A binder for this site on the DUF971 domain-containing protein from Paraburkholderia has to satisfy two kinds of chemistry at once. Hydrophobic side chains and exposed loop backbone lie beside several arginines, so the binder must cover a nonpolar patch while giving nearby charges and backbone groups suitable partners.

Target sequence: MNTPLEVRNAPDALSLVWPSGETQRFAHADLRRACPCAACRSARLGGNTLEIAEAIRVREIAPMGYGVQLVFSDGHDRGIFPWRWFEQFDARR

Starting binder: QLHHNYNFKVMAEDLADTLKQDEELAKENLAAAVKSMSEKDIDKFADAFAKYSKDDKEVLGKMIGVIMELMKENPELFQLALNKVLEKIKKYQ

Modelled complex:
Amino acid sequence: MNTPLEVRNAPDALSLVWPSGETQRFAHADLRRACPCAACRSARLGGNTLEIAEAIRVREIAPMGYGVQLVFSDGHDRGIFPWRWFEQFDARR
Amino acid sequence: QLHHNYNFKVMAEDLADTLKQDEELAKENLAAAVKSMSEKDIDKFADAFAKYSKDDKEVLGKMIGVIMELMKENPELFQLALNKVLEKIKKYQ
């Protein structure tokens, strides 16, 4: 299991630094739109397009052994992003 | 530094809901979670899961099945997880 060396919450983005030296940066709104929790996955499968305000922020981060919980400024707190979610994401590699 | 207190309620609830949607994803998430946990963490996680799922026989059965699959790869760790889950299911009967 590959775990990042650092997860940092900047005002408009989440940044990860990996042991390889690679870095990733995700806009907060992109994370909210892509939230992998069961509720958000169900909404996307049902064809619902969730409009996320550009101003949305990650209010809190809570790293765990296998991933990070993100709490968003809209009150959404169900999103636990496994480290492998970030490893699979191609947009910032 | 990247280890903090687990949010067992959110973890367990999301896992239970994921079991209904996608058993393979739930298996991957459960494996990653349990491998990162102490015995005390597993106990708390199992308690939260059984409490949330106490009225859903299908979810309880899927959890047991997924743990038994994982036991094929890591017998001792997932036997411990199975024992904890079964104990907590009894608690909330």

All structures and effects on binding described here were computed, not measured, and may be mistaken.

The starting binder met the target with its N-terminal loop and first two helices. Every change was made to the binder, and each trial was compared with the baseline, meaning the best design up to that point.

The first trial, H4F, replaced a loop histidine that only grazed the target's Pro63. The change was predicted to be helpful and entered the baseline. Phe4 lay against target Pro63, Met64 and Gly65, and binder Tyr6 gained a hydrogen bond to the Gly65 backbone. Fuller contact with this target segment probably accounted for the gain.

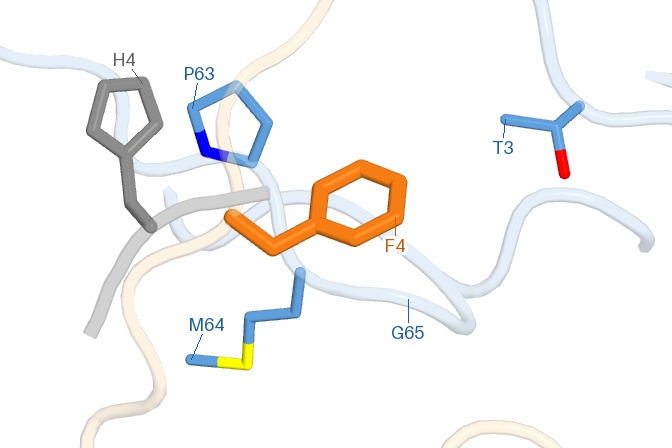
H4F beside target Pro63, Met64 and Gly65, with the old side chain in gray, the new one in orange and target residues in blue. These views use one predicted model apiece and draw its polar contacts as dashes; only those that persist from model to model count as bonds in the text.

Trial 2 combined Y6F and D14H. Besides its new hydrogen bond, loop residue Tyr6 rested on target Met64, while Asp14 in helix 1 touched target Cys37 and hydrogen-bonded to the Ala38 backbone. Predicted binding was far weaker, and no reliable model of the complex emerged. Either change could have removed a needed hydrogen bond.

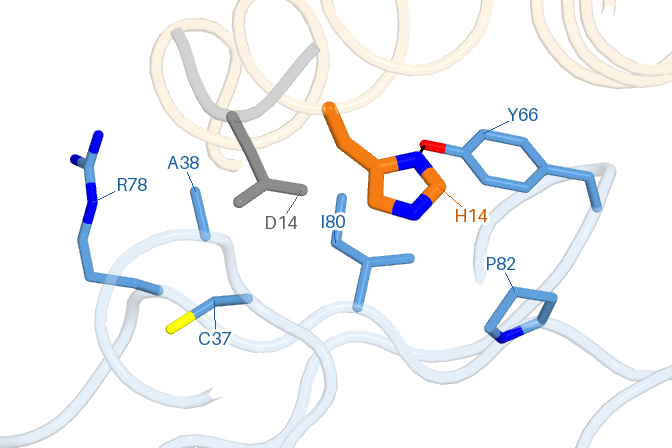
D14H among target Cys37, Ala38, Tyr66, Arg78 and Ile80.

In trial 3, N29Y altered a helix 2 asparagine that hydrogen-bonded to the target's Arg84. It was predicted to be harmless, but brought no advantage and was not kept. Tyr29 leaned on target Pro82, and binder Leu2 reached target Trp83. The added packing may simply have balanced the lost hydrogen bond.

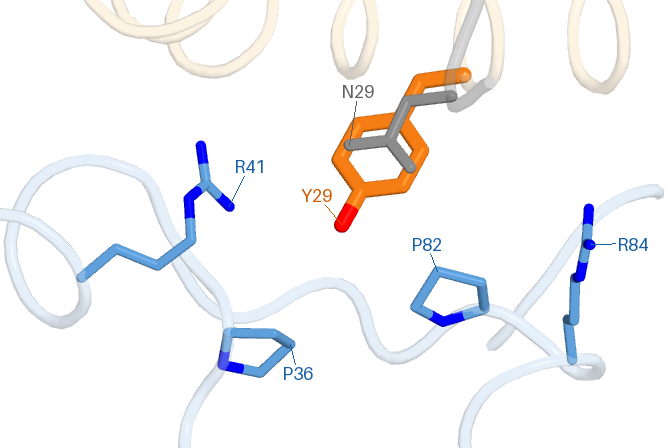
N29Y near target Arg41, Pro82 and Arg84.

Trial 4 enlarged two residues with H3W and A33L. His3 in the loop had brushed target Pro63, and Ala33 in helix 2 had sat against target Tyr66. The pair was predicted to be very harmful. Both new side chains packed on those same partners, but binder Leu2 lost target Pro4 and Pro63, and binder Val10 lost target Ile80. Extra bulk at either position may have pushed the binder out of place.

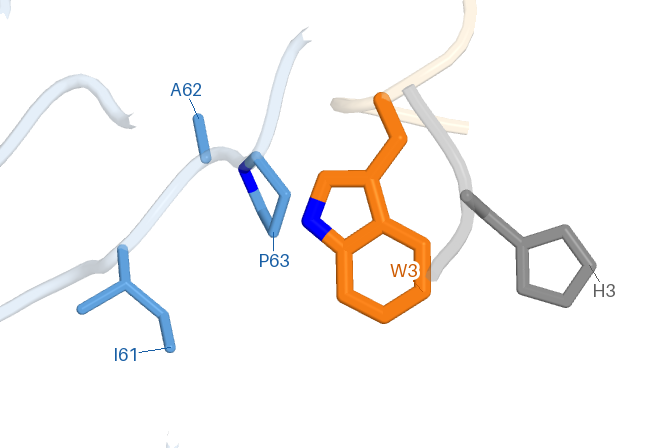
H3W beside target Ile61, Ala62 and Pro63, with the old binder laid onto the new pose.

Trial 5 paired Y6F with N29D, changing the residues that hydrogen-bonded to the target's Gly65 backbone and Arg84, respectively. Predicted binding was essentially unchanged, so the baseline stood. Phe6 packed on target Met64 and Gly65, and Asp29 formed a salt bridge with Arg84. The tolerance of Phe6 here cast suspicion on D14H in trial 2, although that change was never tested alone.

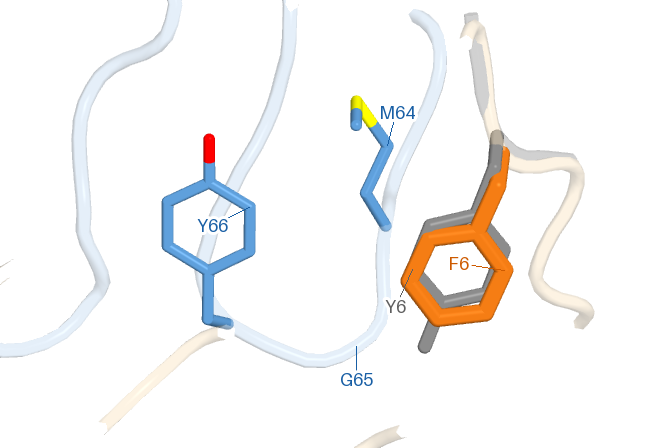
Y6F beside target Met64, Gly65 and Tyr66.

Trial 6 shortened two side chains through E13D and N29G. Glu13 in helix 1 had formed a salt bridge with target Arg78, and Asn29 had its bond to target Arg84. Predicted binding was weaker. Asp13 kept only a backbone hydrogen bond to Arg78, and Gly29 had no lasting partner. Binder Asp14 picked up a salt bridge with Arg78, but binder Asp22 lost one with target Arg41. Shorter reach could have mattered, as could glycine's tendency to loosen helices.

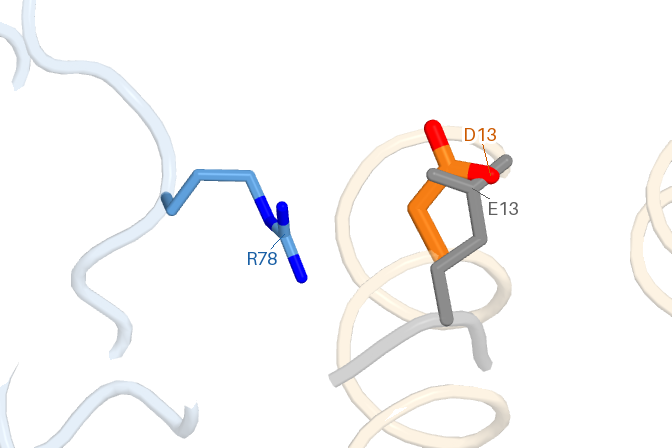
E13D beside target Arg78.

Trial 7 made one change, V10R, at a helix 1 valine nestled against the target's Arg78 and Ile80. The prediction was for much weaker binding, and the binder could no longer be placed with confidence. A long, positive side chain would plausibly both crowd this hydrophobic contact and repel Arg78.

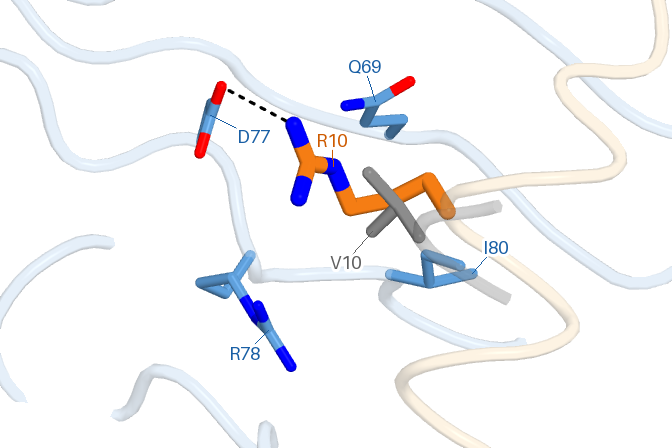
V10R among target Gln69, Asp77, Arg78 and Ile80.

Trial 8 brought together F4N and E28D. Phe4 had covered target Pro63 through Gly65, and Glu28 in helix 2 had formed a salt bridge with target Arg84. Predicted binding was stronger, and both changes joined the baseline. Asn4 still packed on Pro63 and Met64 and hydrogen-bonded to the Gly65 backbone, a bond that binder Tyr6 gave up. Binder Leu2 gained target Glu6 and Trp83, and binder Asn7 gained Met64. Since Asp28 hardly reached Arg84, a better-seated loop seemed the likelier cause, though the changes were not separated.

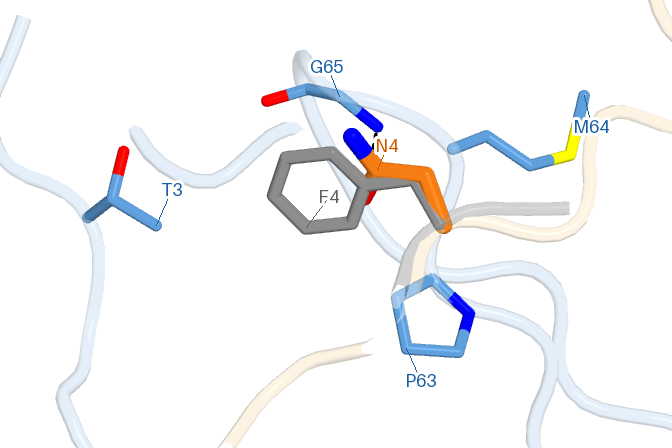
F4N beside target Thr3, Pro63, Met64 and Gly65.

Trial 9 applied N29Y to this baseline, where Asn29 still hydrogen-bonded to target Arg84. The change was predicted to be harmless, with no gain, and was left out. Tyr29 again settled on target Pro82, while binder Gln21 added packing on target Ala38. As before, the exchange of polar for nonpolar contact appeared to be an even one.

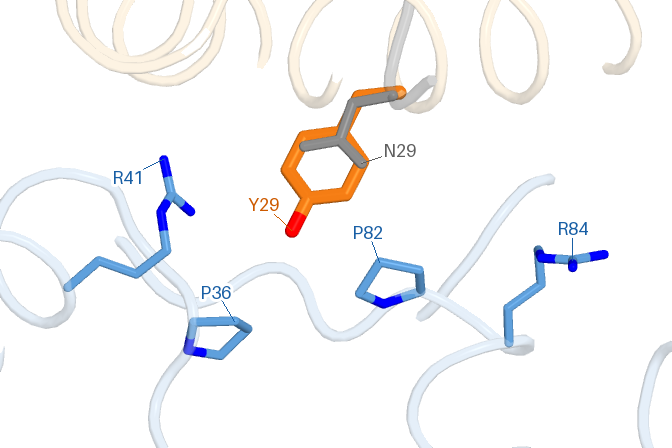
N29Y with target Pro36, Arg41, Pro82 and Arg84.

In trial 10, N5H replaced a loop residue whose backbone hydrogen-bonded to the backbone of target Pro63. This was predicted to be harmful. His5 preserved the bond, but binder Asn7 slipped off target Met64. Asparagine may have suited the loop's shape better, although the contacts offered little evidence.

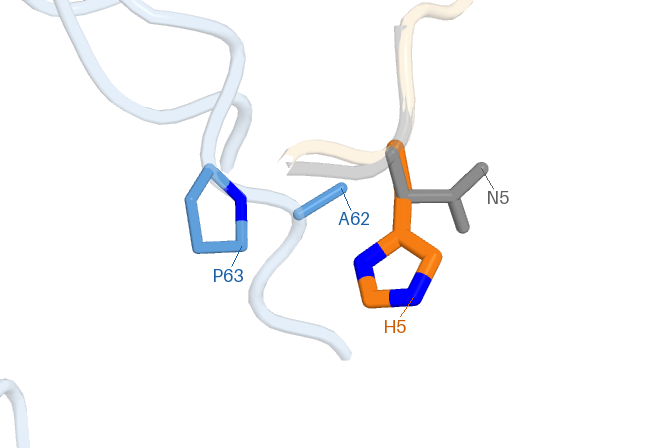
N5H beside target Ala62 and Pro63.

Trial 11 carried L2V, N4F, M11V and T18D. In the loop, Leu2 had packed on target Pro4, Glu6, Val7 and Trp83, and Asn4 had engaged target Pro63 through Gly65. In helix 1, Met11 had rested on target Met64, Tyr66 and Ile80, and Thr18 had skimmed target Ala38. Together the changes were predicted to be strongly harmful. Val11 kept the same partners and Asp18 formed a salt bridge with target Arg41. However, Val2 made no stable contact, Phe4 packed without the Gly65 hydrogen bond, and binder Asn5 lost its backbone bond. A loosened loop probably outweighed the new salt bridge.

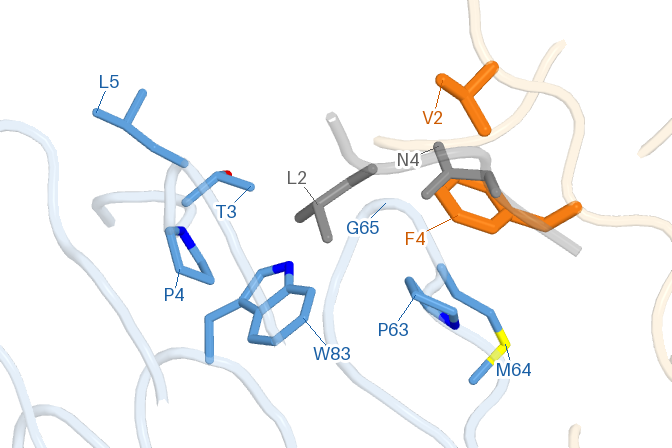
N4F and L2V near target Pro4, Pro63, Met64, Gly65 and Trp83.

Trial 12 tested Q1Y and D17N. The terminal Gln1 had only slight contact with target Leu5, and Asp17 in helix 1 formed a salt bridge with target Arg78. Predicted binding fell sharply. Tyr1 was no more engaged than glutamine, Asn17 merely brushed target Ala38, and binder Asn4 stopped packing on target Pro63. Losing the negative charge was a plausible cause, but a disturbed loop was also possible.

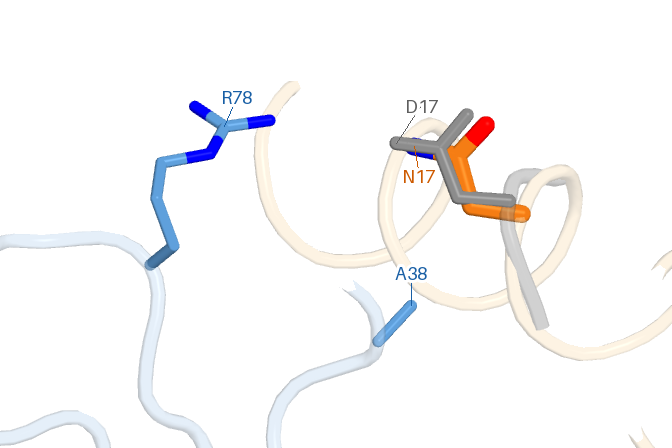
D17N with target Ala38 and Arg78.

Trial 13 made A26F and D28E, both in helix 2. Ala26 had no consistent target partner, and Asp28 lay at the edge of target Arg84. The pair was predicted to be helpful and became part of the baseline. The restored Glu28 packed against Arg84, and binder Gln21 against target Ala38, while Phe26 remained off the interface. Glutamate's longer reach may have helped, or Phe26 may have steadied the binder itself.

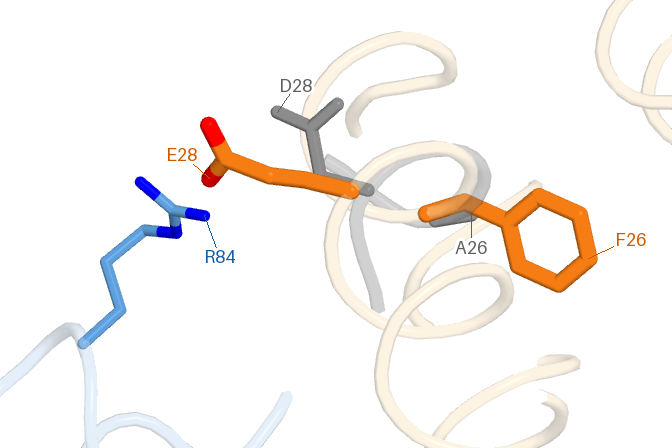
D28E and A26F, with target Arg84.

Trial 14 tried Q21E at the end of helix 1. Gln21 had packed on target Ala38 and hydrogen-bonded to both its backbone and target Arg41. Weaker binding was predicted. Glu21 formed a salt bridge with Arg41 but left Ala38, and binder Met11 lost target Ile80. Unlike glutamine, a charged glutamate side chain cannot donate a hydrogen bond, and in this setting the salt bridge apparently did not repay the losses.

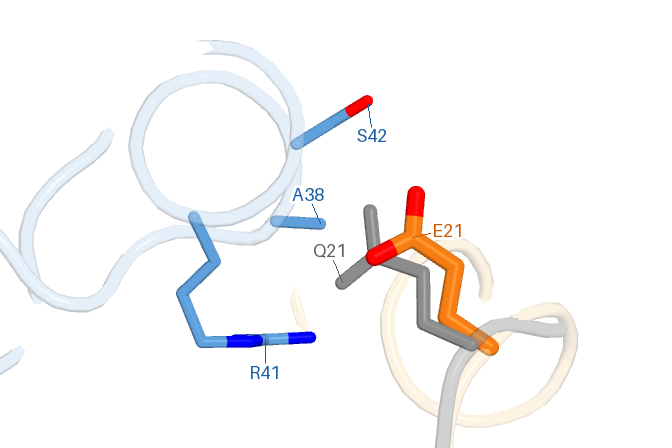
Q21E beside target Ala38, Arg41 and Ser42.

Trial 15 joined H3Y to V10E. His3 had made glancing contact with target Pro63, and Val10 had packed on target Arg78 and Ile80. The result was far weaker predicted binding. Tyr3 found no steady partner, and binder Leu2 lost target Pro4, Val7 and Trp83. Glu10 paired with Arg78, but left Ile80 and came close to the target's negative Asp77. Charge again seemed a poor substitute for valine, though Tyr3 could have shared the blame.

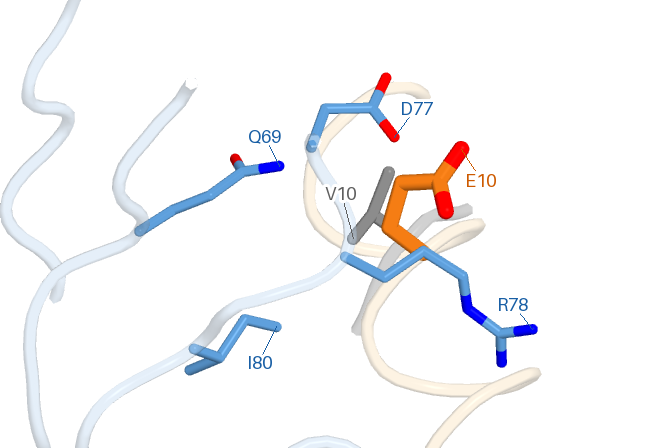
V10E among target Asp77, Arg78 and Ile80.

Trial 16 combined E13Q, Q21E, N29Y and M63I. Glu13 had its salt bridge to target Arg78, Gln21 engaged target Ala38 and Arg41, and Asn29 now only skirted target Tyr66 and Pro82. The binder's Met63, in helix 4, was off the interface. Predicted binding grew stronger, and all four were carried forward. Gln13 hydrogen-bonded to Arg78, Glu21 formed a salt bridge with Arg41, and Tyr29 packed on target Met1, Tyr66 and Pro82; Ile63 made no regular target contact. Binder Asp14 moved from target Cys37 and Ala38 to Ile80 and a hydrogen bond with Tyr66, which binder Leu15 also touched. Neither Q21E nor N29Y had helped alone, so the gain may have depended on this joint rearrangement around Tyr66.

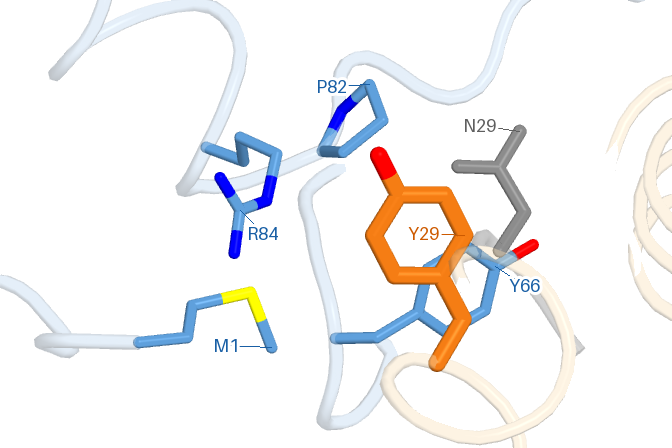
N29Y among target Met1, Tyr66, Pro82 and Arg84.

Trial 17 introduced D14S, E21M, A32N and A33G. Asp14 had engaged target Tyr66 and Ile80, and Glu21 target Arg41. In helix 2, Ala32 had packed on Tyr66, and Ala33 had lightly touched target Met64 through Tyr66. The set was predicted to be harmful. Ser14 and Met21 kept packing contacts but lost the hydrogen bond and salt bridge, respectively. Asn32 touched Tyr66 and target Met1, binder Glu28 and Tyr29 left Met1, and Gly33 stayed marginal. The missing polar bonds or a less stable helix could have been responsible.

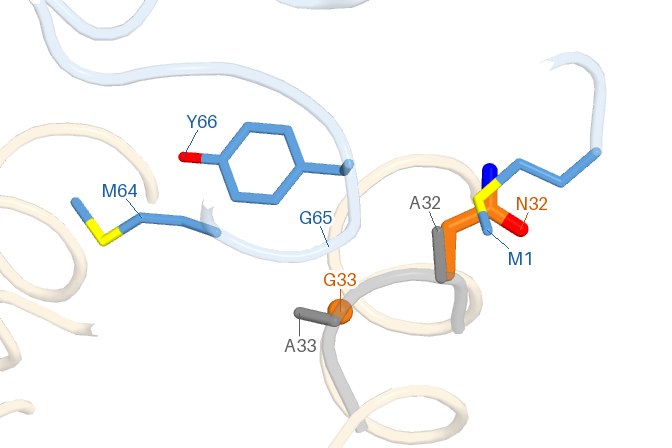
A32N and A33G near target Met1, Met64, Gly65 and Tyr66.

Trial 18 made V10K and Y29D, replacing the valine on target Arg78 and Ile80 and the tyrosine on target Met1, Tyr66 and Pro82. Predicted binding was much weaker. Lys10 formed a salt bridge with target Asp77. Asp29 kept Tyr66 and formed a salt bridge with target Arg84, while binder Glu28 lost its own. The new ion pairs probably could not replace the lost packing, though neither change was isolated.

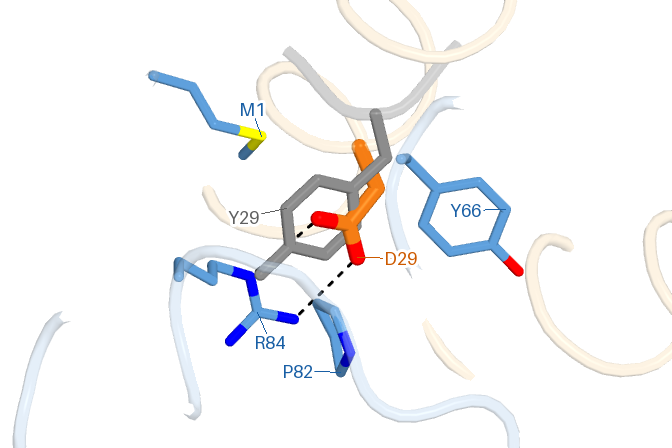
Y29D among target Met1, Tyr66, Pro82 and Arg84.

The best design was the baseline from trial 16, with a confidently modelled interface and far stronger predicted binding than the start. Its net changes were H4N, E13Q, Q21E, A26F, N29Y and M63I.

Final binder: QLHNNYNFKVMAQDLADTLKEDEELFKEYLAAAVKSMSEKDIDKFADAFAKYSKDDKEVLGKIIGVIMELMKENPELFQLALNKVLEKIKKYQ

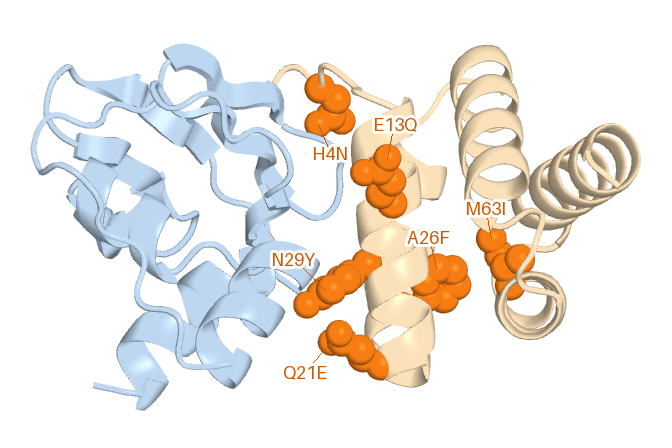
The final complex, with the target in pale blue, the binder in pale orange and side chains that differ from the start as orange spheres.

For this target, the predictions favor a closely fitted N-terminal loop. Binder Leu2 supplied hydrophobic reach to target Pro4, Val7 and Trp83, Asn4 and Asn5 bonded to the backbone at target Gly65 and Pro63, and an aromatic residue at position 6 covered target Met64. On the helices, they favor a compact, nonpolar Val10 against target Arg78 and Ile80, with binder Met11, Leu15, Tyr29 and Ala32 packed around target Tyr66 and binder Asp14 hydrogen-bonded to it. The target's arginines took polar partners from the binder: Gln13 for Arg78, Glu28 for Arg84 and Glu21 for Arg41, the last being favorable only in combination with other changes.

The clearest thing to avoid is charge at binder position 10, where every substitution came with far weaker predicted binding. The predictions also argue against histidine at 5 and, less firmly because the changes came in groups, against large aromatics at 3, a shorter side chain at 2, glycine in helix 2 and the loss of Asp14 or Asp17. Above all, they discourage giving up close packing or backbone hydrogen bonds merely to add a salt bridge.